The target is serine/threonine-protein kinase 25 from Myxobolidae, possibly a single domain of it.

Target sequence: MGPIAETCCQTLIRDCLRGLNYLHMNMKIHRDIKCANILLSDIGDVKLADFGVAGHLTATCNKRSTFVGTPYWMAPEVIKEEEYGTNVDIWSLGISAIEMVDTEPPHYDKHPMQSLLLIAKNNPPAPKNTKISDAFKEFIALCLTKDPAEVFHA

Starting binder sequence: MPFKYLKFKSPEERKEAGDEAYRKLKNGNVSDEEAVYLSYEMAQATDDEEDREYYLKLAAKYARRWIKKELKKDQ

Here is the predicted structure of the unmutated complex.
Amino acid sequence: MGPIAETCCQTLIRDCLRGLNYLHMNMKIHRDIKCANILLSDIGDVKLADFGVAGHLTATCNKRSTFVGTPYWMAPEVIKEEEYGTNVDIWSLGISAIEMVDTEPPHYDKHPMQSLLLIAKNNPPAPKNTKISDAFKEFIALCLTKDPAEVFHA
Amino acid sequence: MPFKYLKFKSPEERKEAGDEAYRKLKNGNVSDEEAVYLSYEMAQATDDEEDREYYLKLAAKYARRWIKKELKKDQ
Repeated sequence: MGPIAETCCQTLIRDCLRGLNYLHMNMKIHRDIKCANILLSDIGDVKLADFGVAGHLTATCNKRSTFVGTPYWMAPEVIKEEEYGTNVDIWSLGISAIEMVDTEPPHYDKHPMQSLLLIAKNNPPAPKNTKISDAFKEFIALCLTKDPAEVFHA
Repeated sequence: MPFKYLKFKSPEERKEAGDEAYRKLKNGNVSDEEAVYLSYEMAQATDDEEDREYYLKLAAKYARRWIKKELKKDQ
């Protein structure tokens, strides 16, 4: 799939943020946000179709390890085994936004497991696409900060 | 550009890749980094969900060791 137009990206991101807000208010973390899962619902309301790996902030069993799910979209704190919360989904949304406009996530030319080291070691990536607005670039940068406070809540 | 070995051309090629990865890992003379790649390849080579989960957990184990070592080199 080629690059997605910025206005289309904004719509998809807003719908995804509504879905994430619902999960996060219910003490759930998705842990596998990526374009493939976002685009499964682009015909209607965004649905987080791949809920196969879910963590609860206060409860119970996790069916899968999120560490080796989808490497390219993983937040650094997940990789480093640091304490993490709902903000890891915001990181993955930022990577998905890059994926929307660059057609692939950062480090996609590398082995999926090598990308884990690069994510943990490097500064947050930026989109390569030069045709997107400064506002959209700034949104992505905010998603990819250690404290991505109050980024586009519905 | 996606990483090439994630794209198997046939079931036979897929099985052979998994079998070779298993043999290399069982040889035991591989680095933590290589063990990560081999474990991940075994996970990608199987249709069995329980085996895939096991190999992904194994890959995660080796990845944690490898990344910790690499991050220490920067300090």

Every structure and binding outcome here comes from prediction, and none has been measured.

## Candidate 1

L6F+Y40R changes two binder residues that face the same target patch. L6, in helix 1, only grazes the target's P112, while Y40, in helix 3, rests against its H111, P112 and M113.

The candidate is much less likely to bind than the starting design, by the model, and has no reliable docked arrangement. Replacing a broad aromatic ring with a flexible, charged chain probably suits the proline and methionine surface poorly, though L6F may share the blame.

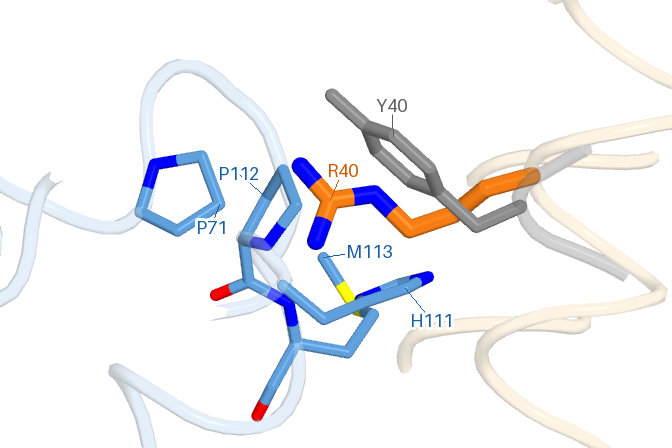
Y40R beside target P71, H111, P112 and M113, with the old side chain in gray, the new one in orange and target residues in blue. Throughout, dashed lines are the polar contacts of just the one model drawn; only those that persist from model to model count as bonds in the text.

## Candidate 2

L56A+E70D shortens two side chains in binder helix 4. L56 has no lasting contact with the target, and E70 lies against target L117.

The result is a poorer predicted binder that the model cannot place with confidence. Aspartate keeps the charge but has one less methylene to lay against a leucine. That makes E70D the likelier cause, although the pair does not separate the two effects.

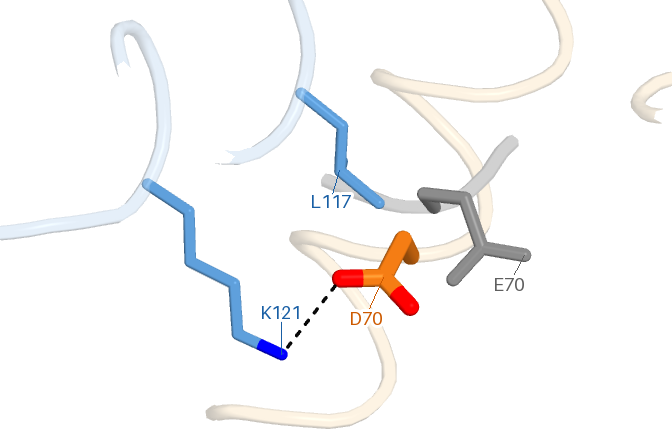
E70D with target L117 and K121.

## Candidate 3

F3V+Y37E+E70A+L71Y reaches across the interface. Binder F3 touches target P112, and Y37 covers target H111, M113 and Q114. In helix 4, E70 meets target L117, and L71 meets target K80 and K121.

The set is predicted to be strongly deleterious, leaving no dependable pose. Removing two aromatic rings from around target residues 111 to 114 plausibly costs packing, but helix 4 is disturbed too, so no single mutation can be blamed.

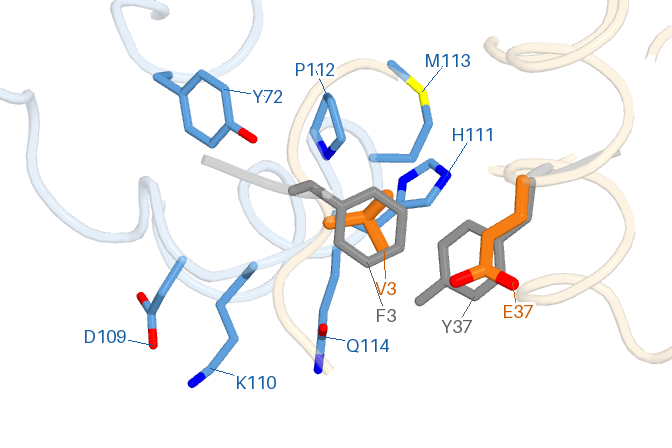
F3V and Y37E near target H111, P112, M113 and Q114.

## Candidate 4

Y40V+E70L puts aliphatic side chains where binder Y40 contacts target H111, P112 and M113, and where binder E70 contacts target L117.

By the model, binding becomes far less likely, and the docking is uncertain. Valine is hydrophobic but probably too short to cover what the tyrosine covers. Both replacements of Y40 so far come with large losses, which suggests that the ring matters, though neither is tested alone.

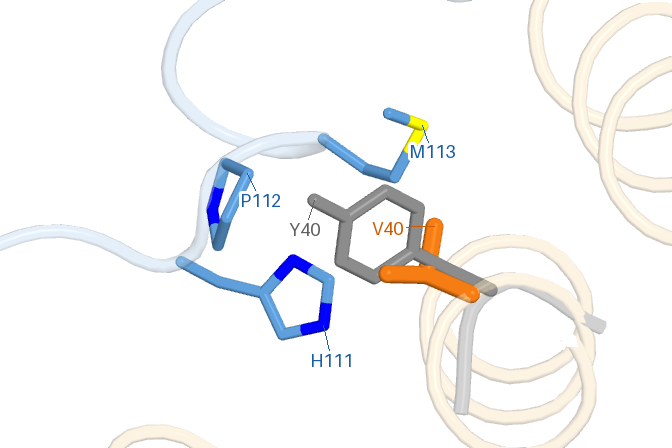
Y40V against target H111, P112 and M113.

## Candidate 5

M1L+F3W+L56R+L71V alters the binder's N-terminus and helix 4. M1 makes a backbone-to-backbone hydrogen bond with target D109, and F3 sits on target P112. L56 has no consistent partner, and L71 leans on target K80 and K121.

This is a poorer predicted binder, without a trustworthy pose. A backbone bond need not depend on the side chain, so M1L is not the obvious cause. Tryptophan may crowd the proline, or valine may fall short of the lysines and favor the helix less than leucine does.

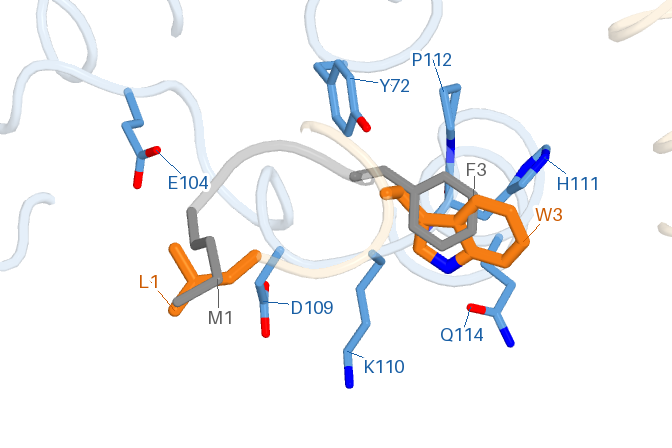
F3W and M1L near target E104, D109, H111 and P112.

## Candidate 6

L6Y+A60E adds size and polarity at two positions. Binder L6 makes only glancing contact with target P112, and A60, in helix 4, touches target F67.

The pair is predicted to be beneficial and is carried forward as the best design so far. Y6 packs against target H111 and hydrogen-bonds to it, while E60 keeps the contact with target F67 and extends to T66. The binder's R64 also gains hydrogen bonds to the backbone of target V78 and I79. The longer side chains seem to reach polar groups beside the hydrophobic contacts, and either mutation could be responsible.

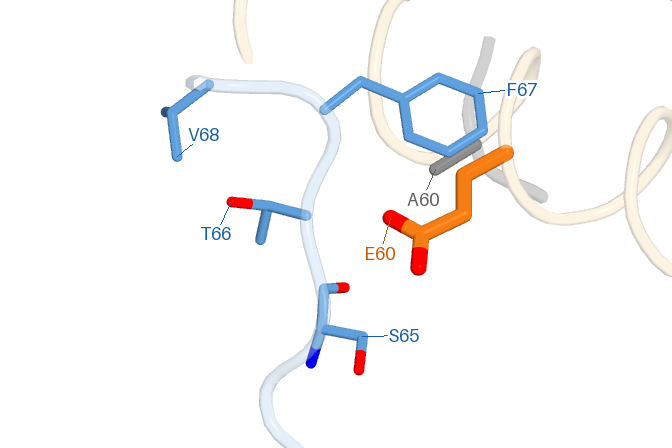
A60E alongside target S65, T66, F67 and V68.

## Candidate 7

In Y5L+E60S+R64N+K68E, binder Y5 starts out against target K110 and H111, and E60 against target T66 and F67. Binder R64 forms a salt bridge with target E81 and hydrogen-bonds to the backbone of V78 and I79. Binder K68 just brushes that same glutamate.

The candidate is a much poorer predicted binder than the best design so far. L5 and E68 hold no stable contacts, and S60 keeps only target F67. N64 still touches target E81 but loses the salt bridge and backbone bonds. A new backbone bond between binder F3 and target Y108 does not compensate. Losing the arginine's reach and charge is a likely cause, perhaps worsened by placing E68 near an acidic target residue.

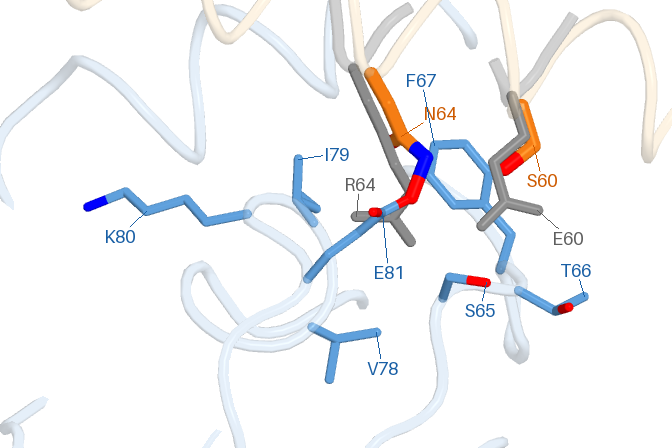
R64N and E60S with target T66, F67, V78, I79 and E81.

## Candidate 8

M1N+I67D changes binder M1, which now has a backbone hydrogen bond to target E104, and binder I67, which nestles against target L116 and L117.

Binding is far less likely, by the model, and no convincing complex emerges. I67D is the natural suspect, since a carboxylate pressed against leucines gives up water without gaining a polar partner. A contribution from M1N cannot be excluded.

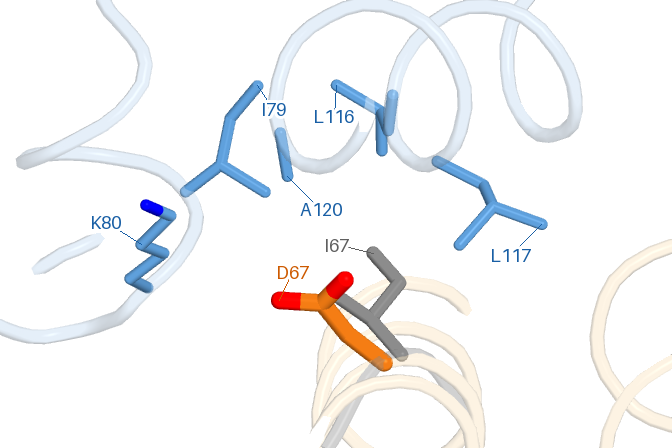
I67D facing target I79, L116, L117 and A120.

## Candidate 9

G28P+K57R changes a binder loop residue and a helix 4 residue, neither in regular contact with the target.

The pair is predicted to be neutral and is not kept. Neither new side chain engages the target. Elsewhere, binder E53 picks up target R64 and binder L56 picks up target V68, while binder E60 loses its packing against target T66. These small shifts may simply cancel.

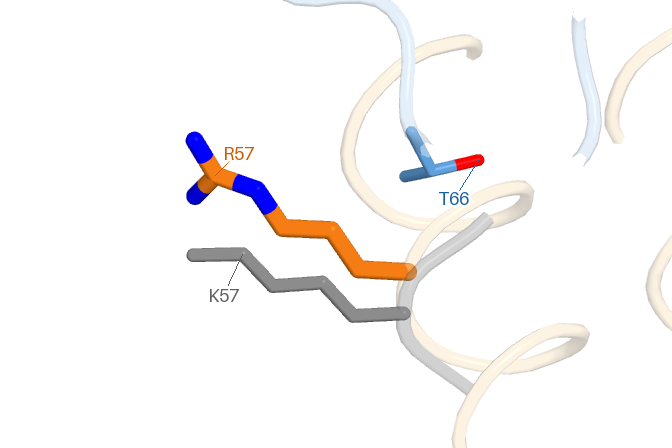
K57R near target T66.

## Candidate 10

K4L+S31D+K57R+A59V involves three binder residues with no persistent target contact, K4, S31 and K57. The fourth, A59 in helix 4, only skims target F67.

This candidate is more likely to bind, by the model, and all four mutations enter the best design so far. V59 packs against target F67 and M113, and R57 hydrogen-bonds to the backbone of target K63. L4 and D31 stay out of the interface, and binder Y5 loses its contact with target H111. Valine filling a hydrophobic gap is an attractive explanation, since K57R brought no gain in candidate 9, but A59V is not isolated.

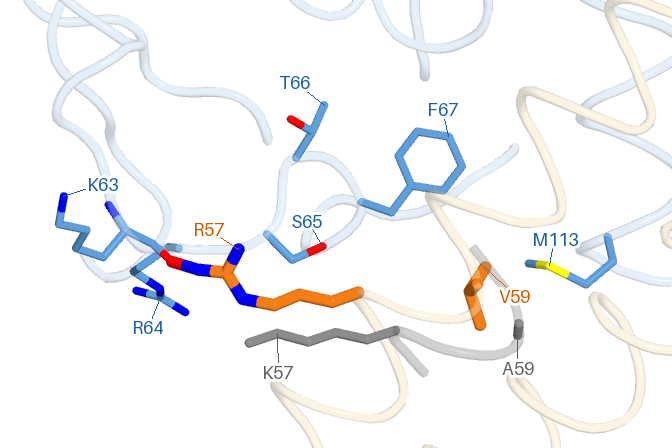
K57R and A59V with target K63, F67 and M113.

## Candidate 11

E20R+V36A+L56A reverses a charge in binder helix 2, where E20 has no steady target partner, and trims two hydrophobic residues. Binder V36 rests on target M113, and L56 lightly touches target S65, F67 and V68.

The outcome is a better predicted binder, which becomes the best design so far. R20 stays clear of the target and A36 scarcely reaches M113, but A56 now packs against target V68. Binder Y40 and A43 also close on that valine, and Y40 hydrogen-bonds to the backbone of target G69. Binder R57 and E60 give up their hydrogen bonds to target K63 and T66, respectively.

Smaller side chains may let this target loop settle between helices 3 and 4. L56A also appears in candidate 2, so that loss may come from E70D or from the different surrounding sequence.

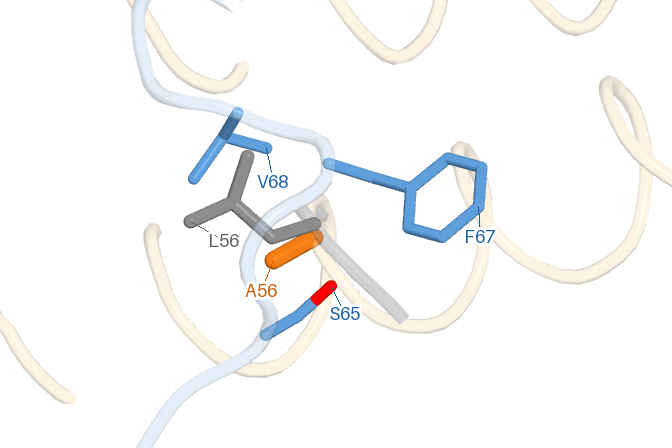
L56A beside target S65, F67 and V68.

## Candidate 12

V59F+R64F+I67L+D74Y reworks binder helix 4. V59 contacts target F67, V68 and M113, and I67 contacts target I79, L116 and L117. Binder R64 touches target F67, bonds to the backbone of V78 and I79 and pairs with E81. Binder D74 forms a salt bridge with target K121.

Together the mutations are predicted to be highly deleterious. L67 keeps the same partners. F64 packs on target F67, I79 and E81, and Y74 on target K121, but both salt bridges and the arginine's hydrogen bonds are gone. F59 spreads onto target G69 and P112, while binder Y40 loses target V68, G69 and M113, suggesting that the new ring displaces it. Added hydrophobic bulk appears to be a poor substitute for these specific interactions.

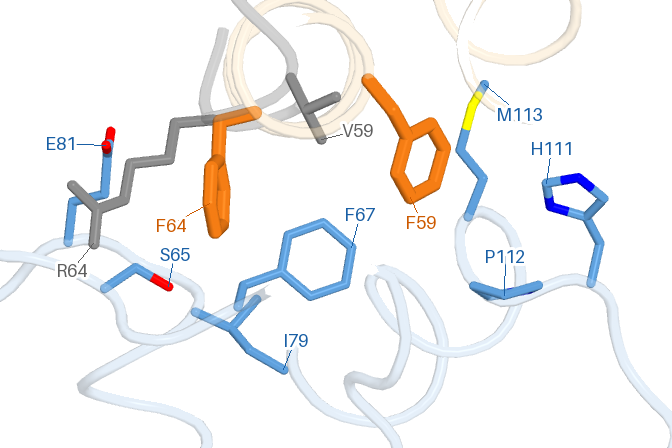
R64F and V59F among target F67, I79, E81, P112 and M113.

## Candidate 13

Y37H+Q44L+A56G+D74R touches both contact helices. Binder Y37 lies on target H111 and M113, and Q44 hydrogen-bonds to the backbone of target V68. Binder A56 packs against that valine, and D74 pairs with target K121.

The model rates this candidate less likely to bind. H37 keeps the tyrosine's partners, but L44 and G56 barely reach target V68, and R74 hardly meets target K121. Leucine's side chain cannot make the hydrogen bond, glycine removes the packing methyl, and arginine sets like charges together. Any of these could account for the loss.

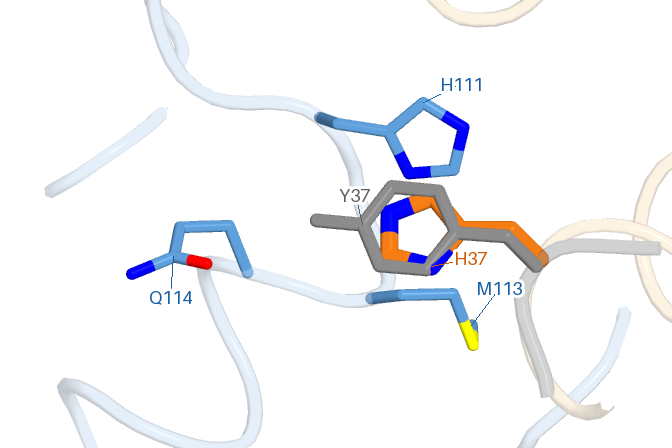
Y37H with target H111, M113 and Q114.

## Candidate 14

Y37L+E60H+L71Y+D74W replaces binder Y37, on target H111 and M113, and binder E60, which touches target F67 and hydrogen-bonds to S65. It also replaces L71, against target K80, A120 and K121, and D74, the salt-bridge partner of that last lysine.

The candidate is a far poorer predicted binder, with no well-defined pose. Two large rings a helical turn apart may crowd the end of helix 4 while removing its charge pair. The changes at positions 37 and 60 could matter as much.

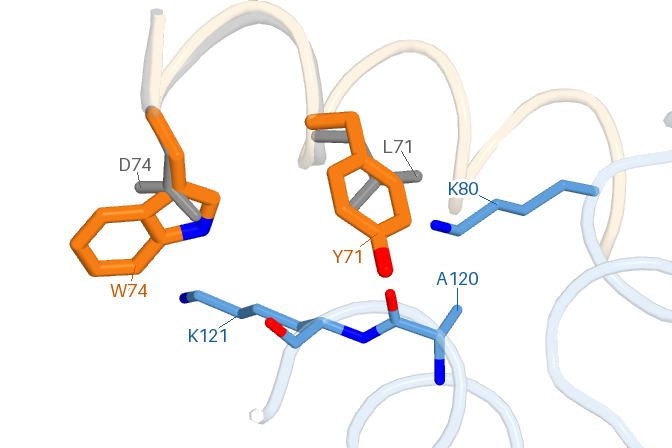
L71Y and D74W near target K80, A120 and K121.

## Candidate 15

Y37W+E70T+D74N changes the binder residues that meet target H111 and M113 (Y37), L117 (E70) and K121 (D74).

The combination is predicted to be deleterious. W37 and T70 retain their partners, whereas N74 makes only faint contact with target K121. Asparagine is close to aspartate in size but uncharged, so the lost salt bridge is the clearest explanation. Threonine may also weaken the helix.

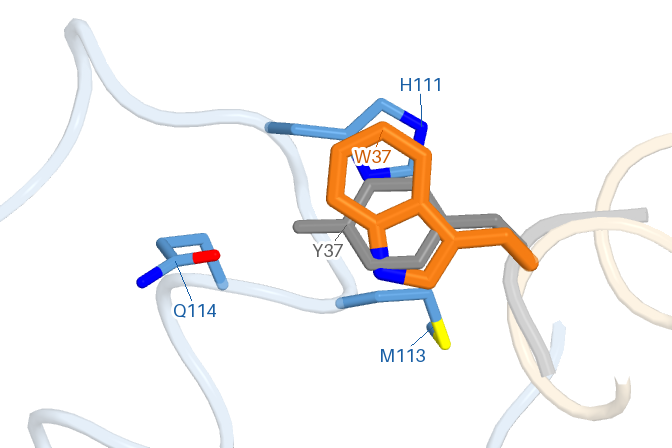
Y37W with target H111, M113 and Q114.

## Candidate 16

F3I+E53R+A63N alters binder F3, which sits on target P112, and two helix 4 residues: E53, against target R64, and A63, against target F67.

By the model, this candidate is much less likely to bind, and its placement is unreliable. Each mutation has a plausible cost. Isoleucine removes a ring from the proline, arginine faces another arginine, and asparagine pushes a polar group toward a phenylalanine.

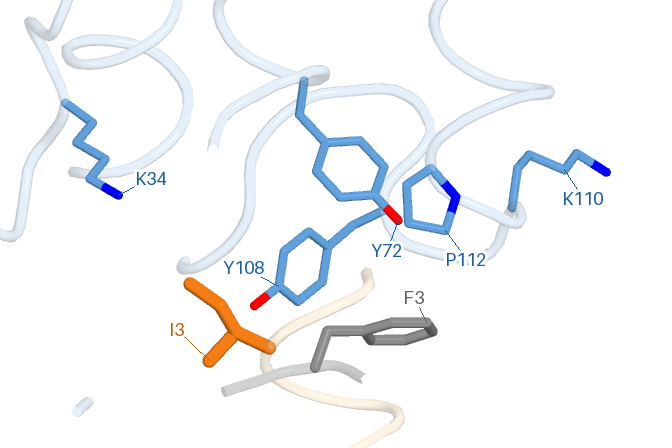
F3I near target Y72, Y108, K110 and P112.

## What this target wants from a binder

The best design overall is candidate 11, which carries K4L+L6Y+E20R+S31D+V36A+L56A+K57R+A59V+A60E. It is a far better predicted binder than the start, and its interface is modelled with confidence.

Final binder sequence: MPFLYYKFKSPEERKEAGDRAYRKLKNGNVDDEEAAYLSYEMAQATDDEEDREYYARLVEKYARRWIKKELKKDQ

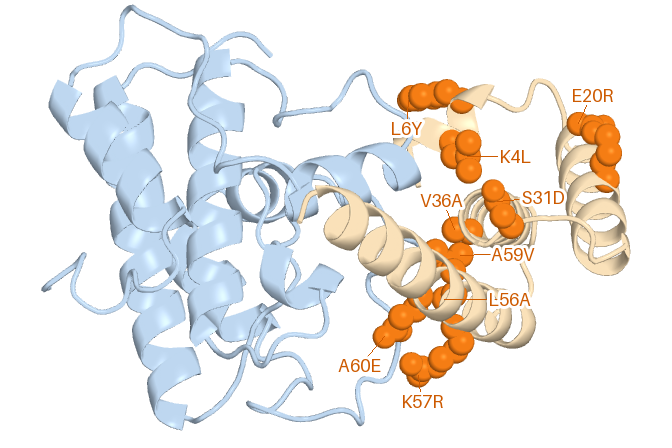
The whole final complex, with the target in pale blue, the binder in pale orange and side chains that differ from the start as orange spheres.

The predictions favor a close hydrophobic fit around target F67, V68 and M113, using small side chains at binder A43, A56, V59 and A63. They favor aromatic rings at binder F3, Y37 and Y40 over target H111, P112 and M113. Further along helix 4, W66, I67, L71 and the stem of E70 cover the target surface around I79, L116, L117 and A120.

The favored polar residues each have a specific partner. Binder R64 pairs with target E81 and the backbone of V78 and I79, and binder D74 pairs with target K121. Binder Y40 and Q44 bond to the backbone of target G69 and V68, respectively. Binder E60 bonds to target S65, and binder E53 lies against target R64.

The predictions argue against removing the ring at binder position 3 or 40, putting charge at 67, adding large rings at 59 or 71, and giving up the charges at 64 and 74. Every candidate combines mutations, so these preferences are inferred from patterns, and retained changes outside the interface, such as K4L, E20R and S31D, may be incidental.